Mutations in a nanobody designed against catechol 2,3-dioxygenase

Target, catechol 2,3-dioxygenase from Pseudomonadota: MIASLDHVVLRAPFGEAAVAAYETLLGRRAESSRFQLGNVGLAIENEATTAHLASMAFATESLDKAEHLLQRRNVQTTRAGYGLALDPAATHGVPIALIERKDRPVMSDLTGADEAAAIAGLDHIVIRTPNPERAVAFYGGRLGLDLRLDRSNPQWGTRLLFFRCGDLVVEIAHDLGKGVSAGPDQLWGLSWRVPDIARAHARLQKSGVEVSSPRDGRRPGTQVFSVLSHTANVPTIVIGGLGRW

Starting nanobody, numbered sequentially rather than by an antibody scheme: EVQLVESGGGLVQPGGSLRLSCAASGVTSSNNLMGWFRQAPGKGREFVATHISWDGDTRTNYADSVKGRFTISRDNAGNSVYLQMNSLRAEDTAVYYCLFQDPVWEFGPFGPKYWGQGTQVTVSS

Structure prediction before any mutation:
Amino acid sequence: MIASLDHVVLRAPFGEAAVAAYETLLGRRAESSRFQLGNVGLAIENEATTAHLASMAFATESLDKAEHLLQRRNVQTTRAGYGLALDPAATHGVPIALIERKDRPVMSDLTGADEAAAIAGLDHIVIRTPNPERAVAFYGGRLGLDLRLDRSNPQWGTRLLFFRCGDLVVEIAHDLGKGVSAGPDQLWGLSWRVPDIARAHARLQKSGVEVSSPRDGRRPGTQVFSVLSHTANVPTIVIGGLGRW
Amino acid sequence: EVQLVESGGGLVQPGGSLRLSCAASGVTSSNNLMGWFRQAPGKGREFVATHISWDGDTRTNYADSVKGRFTISRDNAGNSVYLQMNSLRAEDTAVYYCLFQDPVWEFGPFGPKYWGQGTQVTVSS
């Protein structure tokens, strides 16, 4: 009963500095330490020793129906404020909530004139797991996300699982070299979409953001680059050539 | 443009050892994958070993057929990779190719691959 990813939460010891960094990165203005993009929100909160991705919230059409379904699937939940918090034992340590949202928030205002150079939305979020079958059981079996790719790459020592979630992907990454263990899953990285990757790259360089050179992406006509600063310790890439938002 | 030069191949008896070297030039980032593939006559290229450097951390990966016998390492500057091959067997006979790949992320997606010209390893009595 998951419709989409509603928002992600980043926590930082110096929230105002993290907000300013993300205004520069996204090319958009924050309101109350929050950003709204075409398909996802980003909230920045204080009070962490080290900046990190702290939690994610999925959108559901009905909290009551979702709560009932999750209970039948042996996922314990707690009503918390305006949402439904999933038991960390079921999520394997990733803080996950469901929310019911009637109206999509208005997209954050641009900081500049060139919308094509600003971040338009999220392409995917990466979660690391020491146990990929455990992650399939939860994200596929209990949350009901659609598993679209399960691929091992021995030369990189990785297994990747791609779950479709609305118009974005929840990506699960597993280090094959470390094998299967009982440790927690963890939120790791973000991949942002931009309408025009060359203009976005130029804007970020001019703004003092450290970025890698653009490279051809896997799909014809796409490009990608890494973002190496202004991310508050979140591993970050930008993808272009995917079309308009 | 990354260029790769392999060396250290040769003829060796079963049970012997060889050390392959690969020097990269044109490398612009310390975050990358270097490694070795091999190709026996009439076969496709097969993965042997990789060394991944990412933000000061390292990982190594090995094909099952070489685990415990081969060791991959990288020099302090990060532009050369080595393959120590011990307890060599006849089935290790192949052309060994150096690989360089610029990753976009630590776990993927991955950027373009660059290959060396290859160095011959022959294990024969």
């Amino acid at each position: 009963m998951i419709a989409s990813l509603d928002h992600v939460v980043l926590r930082a010891p110096f929230g105002e500095a993290a907000v300013a960094a993300y205004e520069t990165l996204l090319g958009r203005r924050a309101e109350s330490s929050r950003f709204q993009l075409g398909n996802v929100g980003l909230a920045i909160e204080n009070e962490a020793t080290t900046a990190h991705l702290a939690s994610m919230a999925f959108a559901t059409e009905s909290l009551d129906k979702a709560e009932h379904l999750l209970q039948r699937r042996n996922v314990q939940t707690t009503r918390a404020g305006y949402g439904l918090a999933l038991d960390p034992a079921a999520t394997h340590g990733v803080p996950i909530a469901l929310i019911e949202r009637k109206d999509r928030p208005v997209m954050s205002d641009l900081t500049g004139a060139d919308e094509a150079a600003a971040i338009a939305g999220l392409d995917h979020i990466v979660i690391r797991t020491p146990n990929p079958e455990r992650a399939v059981a939860f994200y596929g079996g209990r949350l009901g996300l659609d598993l679209r790719l399960d691929r091992s790459n021995p030369q990189w020592g990785t297994r990747l699982l791609f779950f479709r979630c609305g118009d974005l992907v929840v990506e699960i990454a597993h280090d094959l070299g470390k094998g299967v263990s009982a440790g927690p899953d963890q939120l790791w990285g973000l991949s942002w979409r931009v309408p025009d990757i060359a203009r976005a790259h130029a804007r970020l360089q001019k703004s003092g953001v450290e970025v890698s050179s653009p490279r051809d992406g896997r799909r014809p006509g796409t490009q990608v680059f890494s973002v190496l600063s202004h991310t508050a310790n979140v591993p970050t890439i930008v993808i272009g050539g995917l079309g308009r938002w | 443009e990354v260029q790769l030069v392999e060396s250290g191949g040769g003829l060796v008896q079963p049970g012997g050892s060889l050390r392959l070297s690969c020097a990269a030039s044109g490398v612009t980032s310390s975050n990358n994958l270097m490694g070795w593939f091999r190709q026996a006559p009439g076969k496709g290229r097969e993965f042997v070993a990789t060394h991944i450097s990412w933000d000061g951390d390292t990982r190594t990966n090995y094909a099952d057929s070489v685990k415990g016998r081969f060791t991959i390492s990288r020099d302090n500057a990060g532009n050369s990779v080595y393959l120590q091959m011990n307890s060599l067997r006849a089935e290790d006979t192949a052309v060994y190719y150096c690989l360089f790949q610029d990753p976009v992320w630590e776990f993927g997606p991955f950027g373009p691959k660059y290959w060396g010209q290859g160095t011959q390893v022959t294990v024969s009595s």

All structures and binding effects here were computed rather than measured, so each is a prediction.

1. The first mutant had leucine in place of Val104, a CDR3 residue that lay against target Arg215, Val224 and Ile237 and hydrogen-bonded through its backbone to target Ser226. The swap left a weaker predicted binder than the starting design, which remained the reference. The mutant could not be placed reliably, but the longer side chain may have fitted this site poorly.

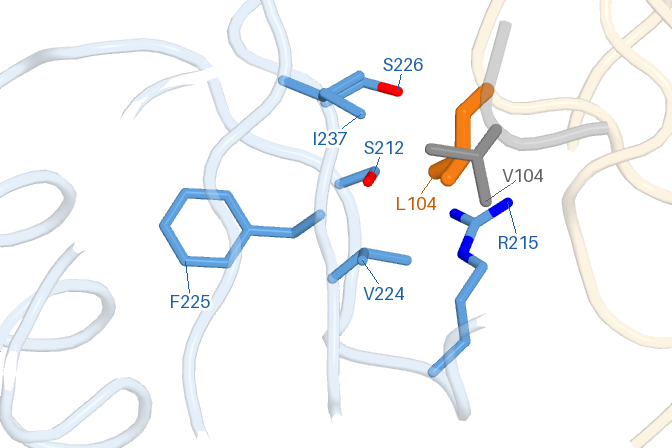
Leucine (new, orange) in place of Val104 (old, gray), with target Arg215, Val224, Ser226 and Ile237 in blue. Only one of the repeated predictions is pictured each time, with dashes for its possible hydrogen bonds; a bond that most other predictions lack is treated as absent in the text.

2. This mutant combined lysine in place of Leu33, valine in place of Trp105, methionine in place of Glu106 and valine in place of Pro109. Leu33 had touched target Trp156, Glu106 had touched target Trp188, and Pro109 had only grazed target Ile237. Trp105 had sat in a target pocket formed by His124, Val126, Trp188 through Ser191, and Ile237. Under these mutations, predicted binding was far worse, and no dependable pose emerged. Losing the large indole ring was a plausible cause, though the four effects could not be separated.

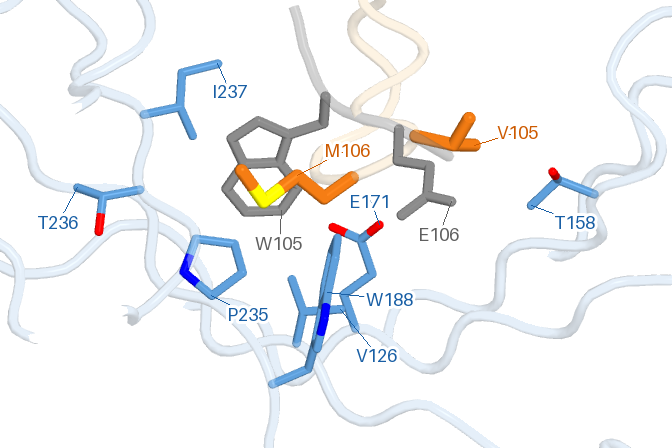
Valine in place of Trp105 and methionine in place of Glu106, near target Val126, Trp188 and Ile237.

3. Phenylalanine went in place of Ser29, a CDR1 residue with no lasting target contact. According to the prediction, this mutant bound far worse than the reference. Its position on the target was uncertain, and the contacts did not explain the loss.

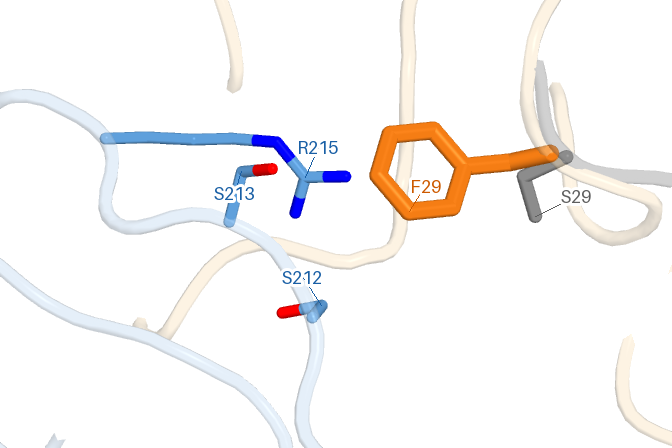
Phenylalanine in place of Ser29, overlaid on the earlier design's pose, with target Ser212, Ser213 and Arg215.

4. Phenylalanine in place of Ser29 was paired with tyrosine in place of Phe107, whose ring in CDR3 had rested on target Arg128, Thr158 and Ala173. With both swapped in, the nanobody ended up a far weaker predicted binder, with no trustworthy pose. The mutation at 29 had done similar harm alone, so the tyrosine could not be judged.

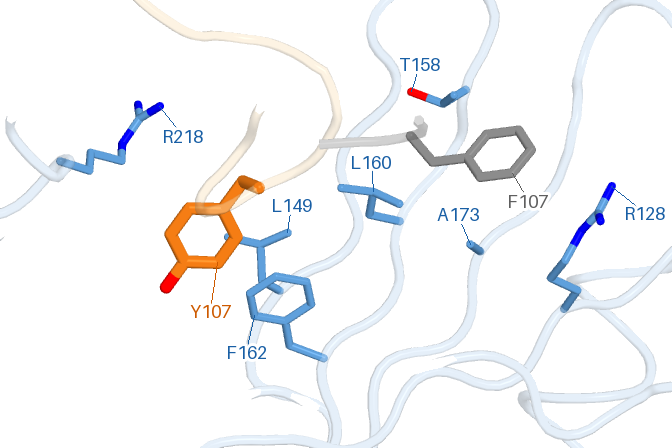
Tyrosine in place of Phe107, overlaid on the earlier design's pose, with target Arg128, Thr158 and Ala173.

5. Tyrosine went in place of Trp54, a CDR2 residue that made no consistent contact with the target. Under this mutation, computed binding was far worse, and the starting design stayed the reference. No clear binding mode was found, and no lost side-chain contact accounted for the drop.

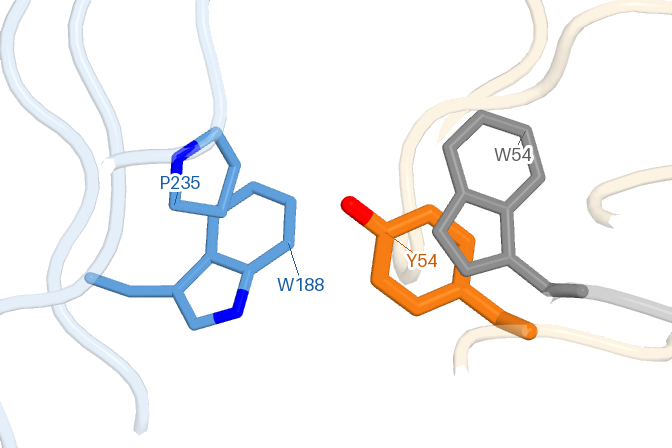
Tyrosine in place of Trp54, with target Trp188 and Pro235.

6. This mutant had glutamate in place of Asp102 and tyrosine in place of Phe107, both in CDR3. The aspartate had only brushed target Arg215, while the phenylalanine had met target Arg128, Thr158 and Ala173. The mutant was predicted to bind better than the reference and replaced it. Glu102 lay against target Arg215, forming a salt bridge and a backbone hydrogen bond. Tyr107 kept the old ring contacts, reached target Trp188 and hydrogen-bonded to target Arg128, and binder Gln101 gained a hydrogen bond to target Gln155. Glutamate's extra methylene probably brought its charge within reach of the arginine, and tyrosine's hydroxyl suited a partly polar site, but neither mutation could be credited alone.

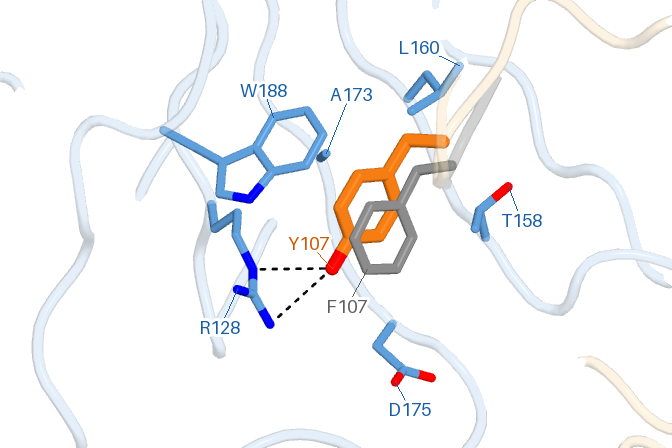
Tyrosine in place of Phe107, among target Arg128, Thr158, Ala173 and Trp188.

7. Isoleucine went in place of Trp105, which had nestled among target Val126, Trp188 through Ser191, and Ile237. This single swap produced a far weaker predicted binder that could not be positioned with confidence. Hydrophobicity alone was apparently not enough for a pocket that had held a broad, flat ring.

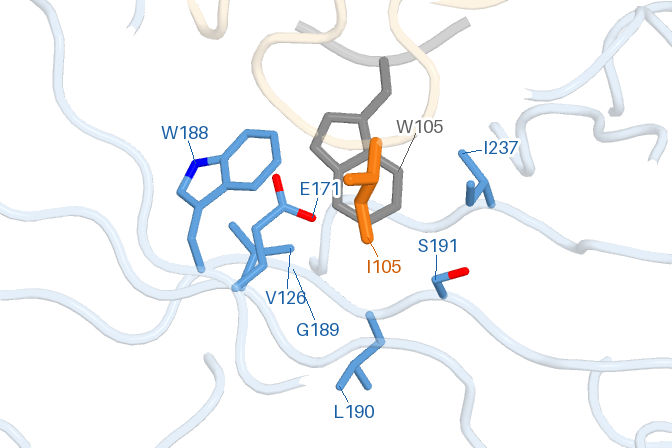
Isoleucine in place of Trp105, with target Val126, Trp188, Leu190 and Ile237.

8. Tryptophan went in place of both Leu33 in CDR1 and Phe110 in CDR3, each of which had touched target Trp156. Under these mutations, modelled binding was far worse, and the pose was unresolved. Two bulkier rings may have crowded the target's tryptophan, although either one could have been responsible.

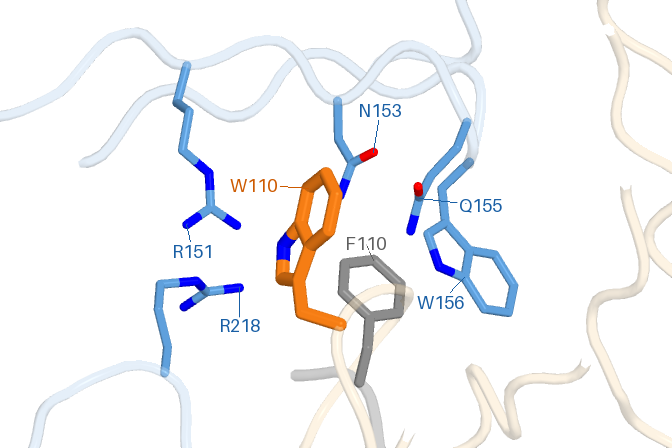
Tryptophan in place of Phe110, overlaid on the earlier design's pose, with target Asn153, Gln155 and Trp156.

9. This mutant had threonine in place of Ser30, which lacked a regular target partner, and phenylalanine in place of Trp105, the occupant of the pocket by target Trp188 and Ile237. According to the prediction, it bound far worse than the reference, with no reliable placement. The smaller ring probably filled the pocket inadequately, in line with valine and isoleucine, though the threonine may have contributed.

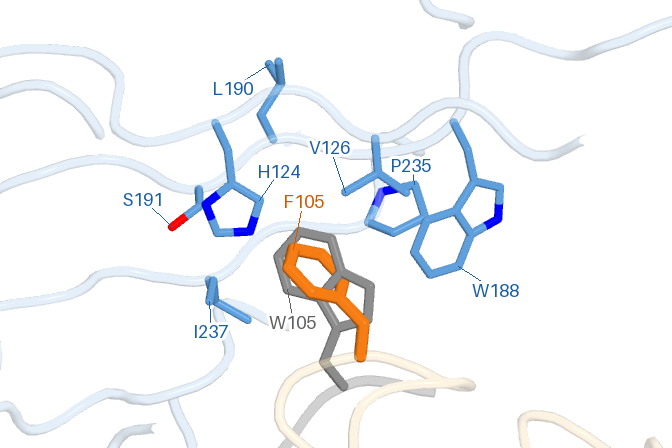
Phenylalanine in place of Trp105, with target His124, Val126, Trp188 and Ile237.

10. Proline went in place of Phe110, which had leaned on target Trp156. With proline swapped in, the nanobody ended up a far weaker predicted binder and found no settled pose. Proline restricts the backbone and lacks an amide hydrogen, so it may have distorted CDR3 as well as removing a long side chain.

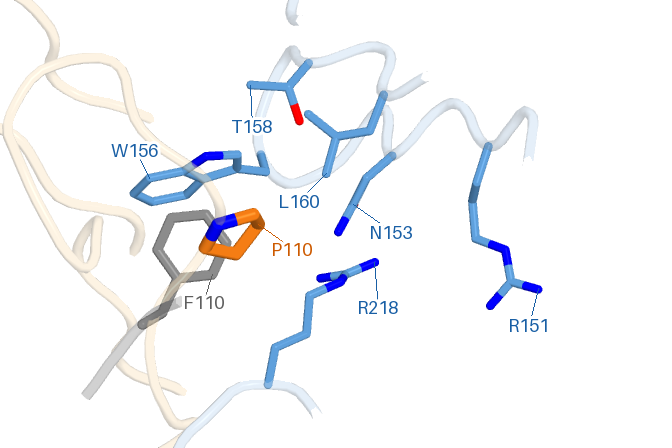
Proline in place of Phe110, with target Asn153, Trp156 and Thr158.

11. Methionine went in place of Ile52, a CDR2 residue that also bordered target Trp156. Under this mutation, predicted binding was far worse. The model was too uncertain to show new contacts, but a stiff, branched isoleucine may have supported the target's ring better than a flexible chain could.

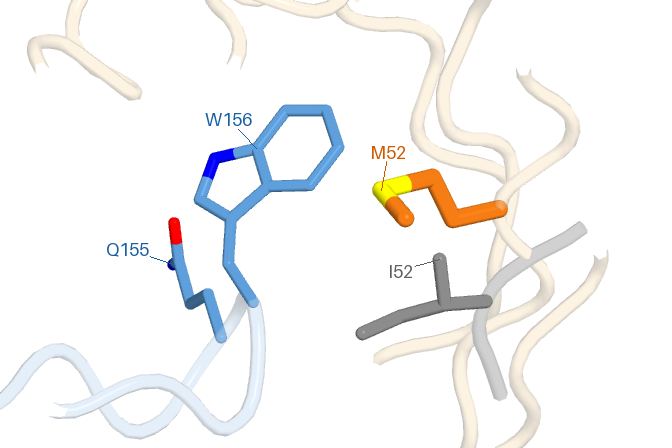
Methionine in place of Ile52, beside target Gln155 and Trp156.

12. Tyrosine in place of Trp54 was tried again, now alongside Glu102 and Tyr107, with the tryptophan still making no sustained target contact. The prediction had this mutant binding better than the reference, and it became the new reference. Tyr54 made no lasting contact either, so the contacts left the gain unexplained. The contrast with mutant 5 suggested that a mutation's computed effect could depend on the surrounding sequence.

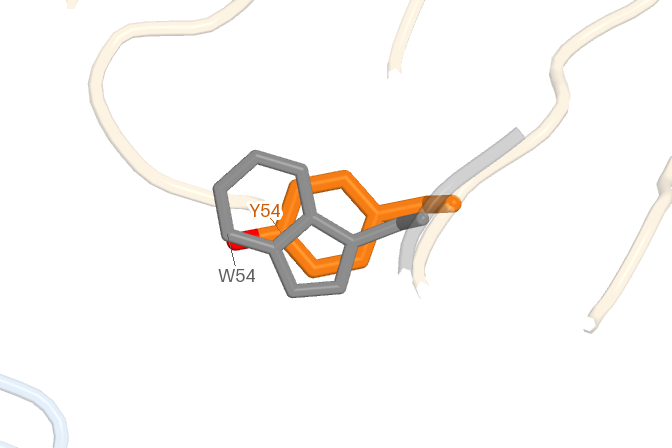
Tyrosine in place of Trp54, with no target residue close enough to be drawn.

13. This mutant had alanine in place of Pro103 and arginine in place of Phe110, two CDR3 residues that had flanked target Trp156. With both swapped in, the nanobody was predicted to bind about as well as the reference, which was retained. Both new side chains still touched target Trp156, and binder Pro109 settled against target Ile237. Arginine can lie along an indole ring, which may have let it stand in for phenylalanine, although opposing effects could also have cancelled.

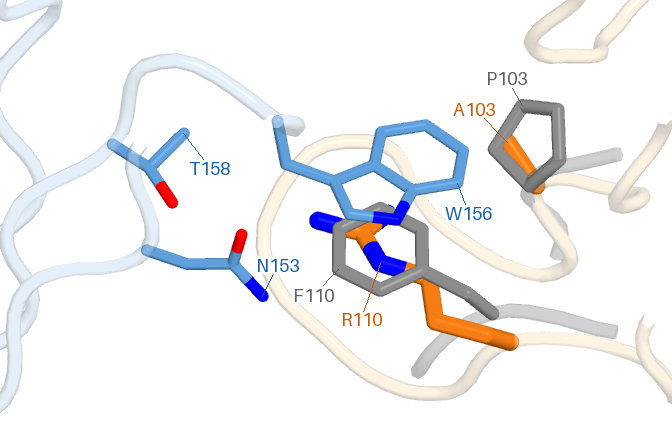
Arginine in place of Phe110 and alanine in place of Pro103, with target Asn153, Trp156 and Thr158.

14. This mutant combined phenylalanine in place of Ser29, methionine in place of Leu33, leucine in place of Glu106 and arginine in place of Phe110. Ser29 had no stable partner, Leu33 had touched target Gln155 and Trp156, Glu106 target Trp188, and Phe110 target Trp156. Under these mutations, computed binding was better, and all four entered the reference. Met33 and Arg110 met target Trp156, Leu106 met target Trp188, and Phe29 made no firm contact. Binder Tyr107 added contact with target Leu160 and a hydrogen bond to target Asp175. Binder Arg59 lost its hydrogen bond to the backbone of target Trp156 and came near the similarly charged target Lys178. Leucine may have suited an aromatic neighbour better than glutamate had, but no mutation was isolated. Phe29, so damaging in mutant 3, was at least tolerated here.

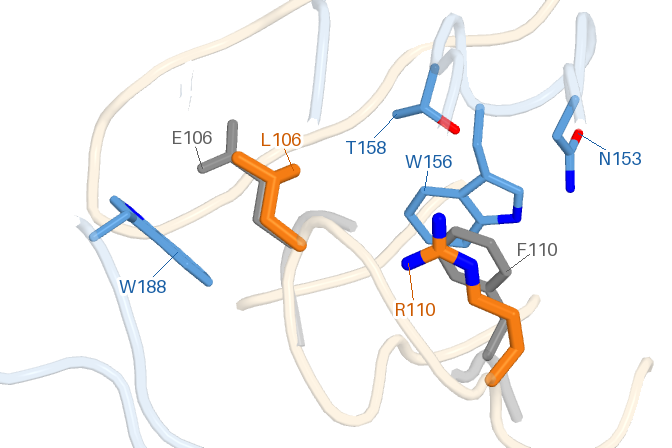
Arginine in place of Phe110 and leucine in place of Glu106, with target Asn153, Trp156, Thr158 and Trp188.

15. Tyrosine went in place of Val104, which had contacted target Arg215, Val224, Phe225 and Ile237 while its backbone bonded to target Ser226. According to the prediction, this mutant bound worse than the reference. Tyr104 kept only target Arg215 and Val224, and the hydrogen bond was gone. Together with the leucine result, this suggested that larger side chains kept the loop from seating closely.

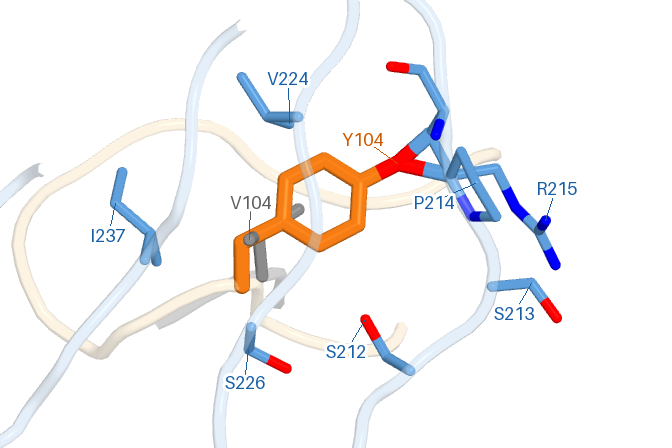
Tyrosine in place of Val104, with target Arg215, Val224, Ser226 and Ile237.

16. Alanine alone went in place of Pro103, which had rested against target Trp156. The swap gave a stronger predicted binder and was kept. Ala103 held the same contact, and binder Phe29 now touched target Ser212. Removing the proline ring may have let the loops adjust, though any such benefit seemed to depend on context, since mutant 13 had carried this alanine without a gain.

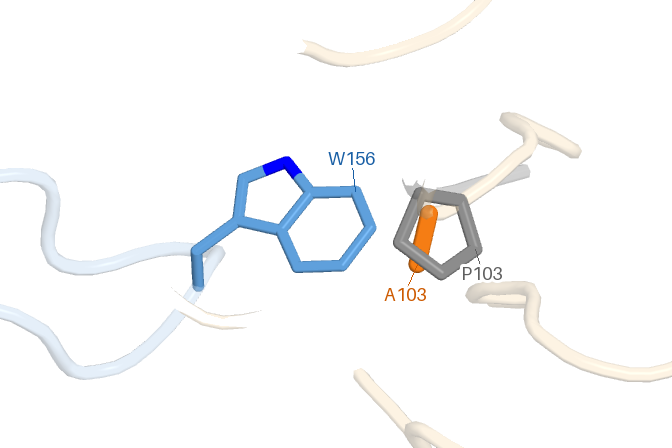
Alanine in place of Pro103, beside target Trp156.

Mutant 16 was the best design overall, with a confidently modelled interface and far better predicted binding than the start. It carried the new residues Phe29, Met33, Tyr54, Glu102, Ala103, Leu106, Tyr107 and Arg110.

Final sequence: EVQLVESGGGLVQPGGSLRLSCAASGVTFSNNMMGWFRQAPGKGREFVATHISYDGDTRTNYADSVKGRFTISRDNAGNSVYLQMNSLRAEDTAVYYCLFQEAVWLYGPRGPKYWGQGTQVTVSS

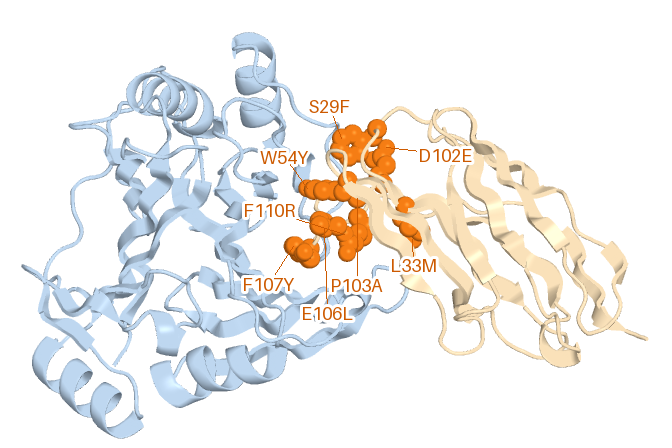
The whole final complex, with the target pale blue, the binder pale orange and the side chains that differ from the start as orange spheres.

The predictions favored an interface carried mainly by the binder's CDR3. Its core was tryptophan at 105, in the pocket by target Val126, Trp188 and Ile237, and a compact valine at 104, with its backbone bonded to target Ser226. They also favored glutamate at 102 for target Arg215, tyrosine at 107 for target Arg128 and Asp175, and leucine at 106 for target Trp188, although these three were only tested in combinations.

Target Trp156 was the other anchor. The favored binder surrounded it with a branched Ile52, a hydrogen-bonding Gln101, a small Ala103, Met33, and arginine at 110, where phenylalanine also served. Binder Phe37, Phe47 and Thr50 held the adjacent target Gln155 and were never varied.

The predictions disfavored smaller residues at binder position 105, larger ones at 104, proline at 110, methionine at 52, and paired tryptophans at 33 and 110. Mutations at the peripheral positions 29 and 54 fared differently in different sequences, so neither offered a general rule.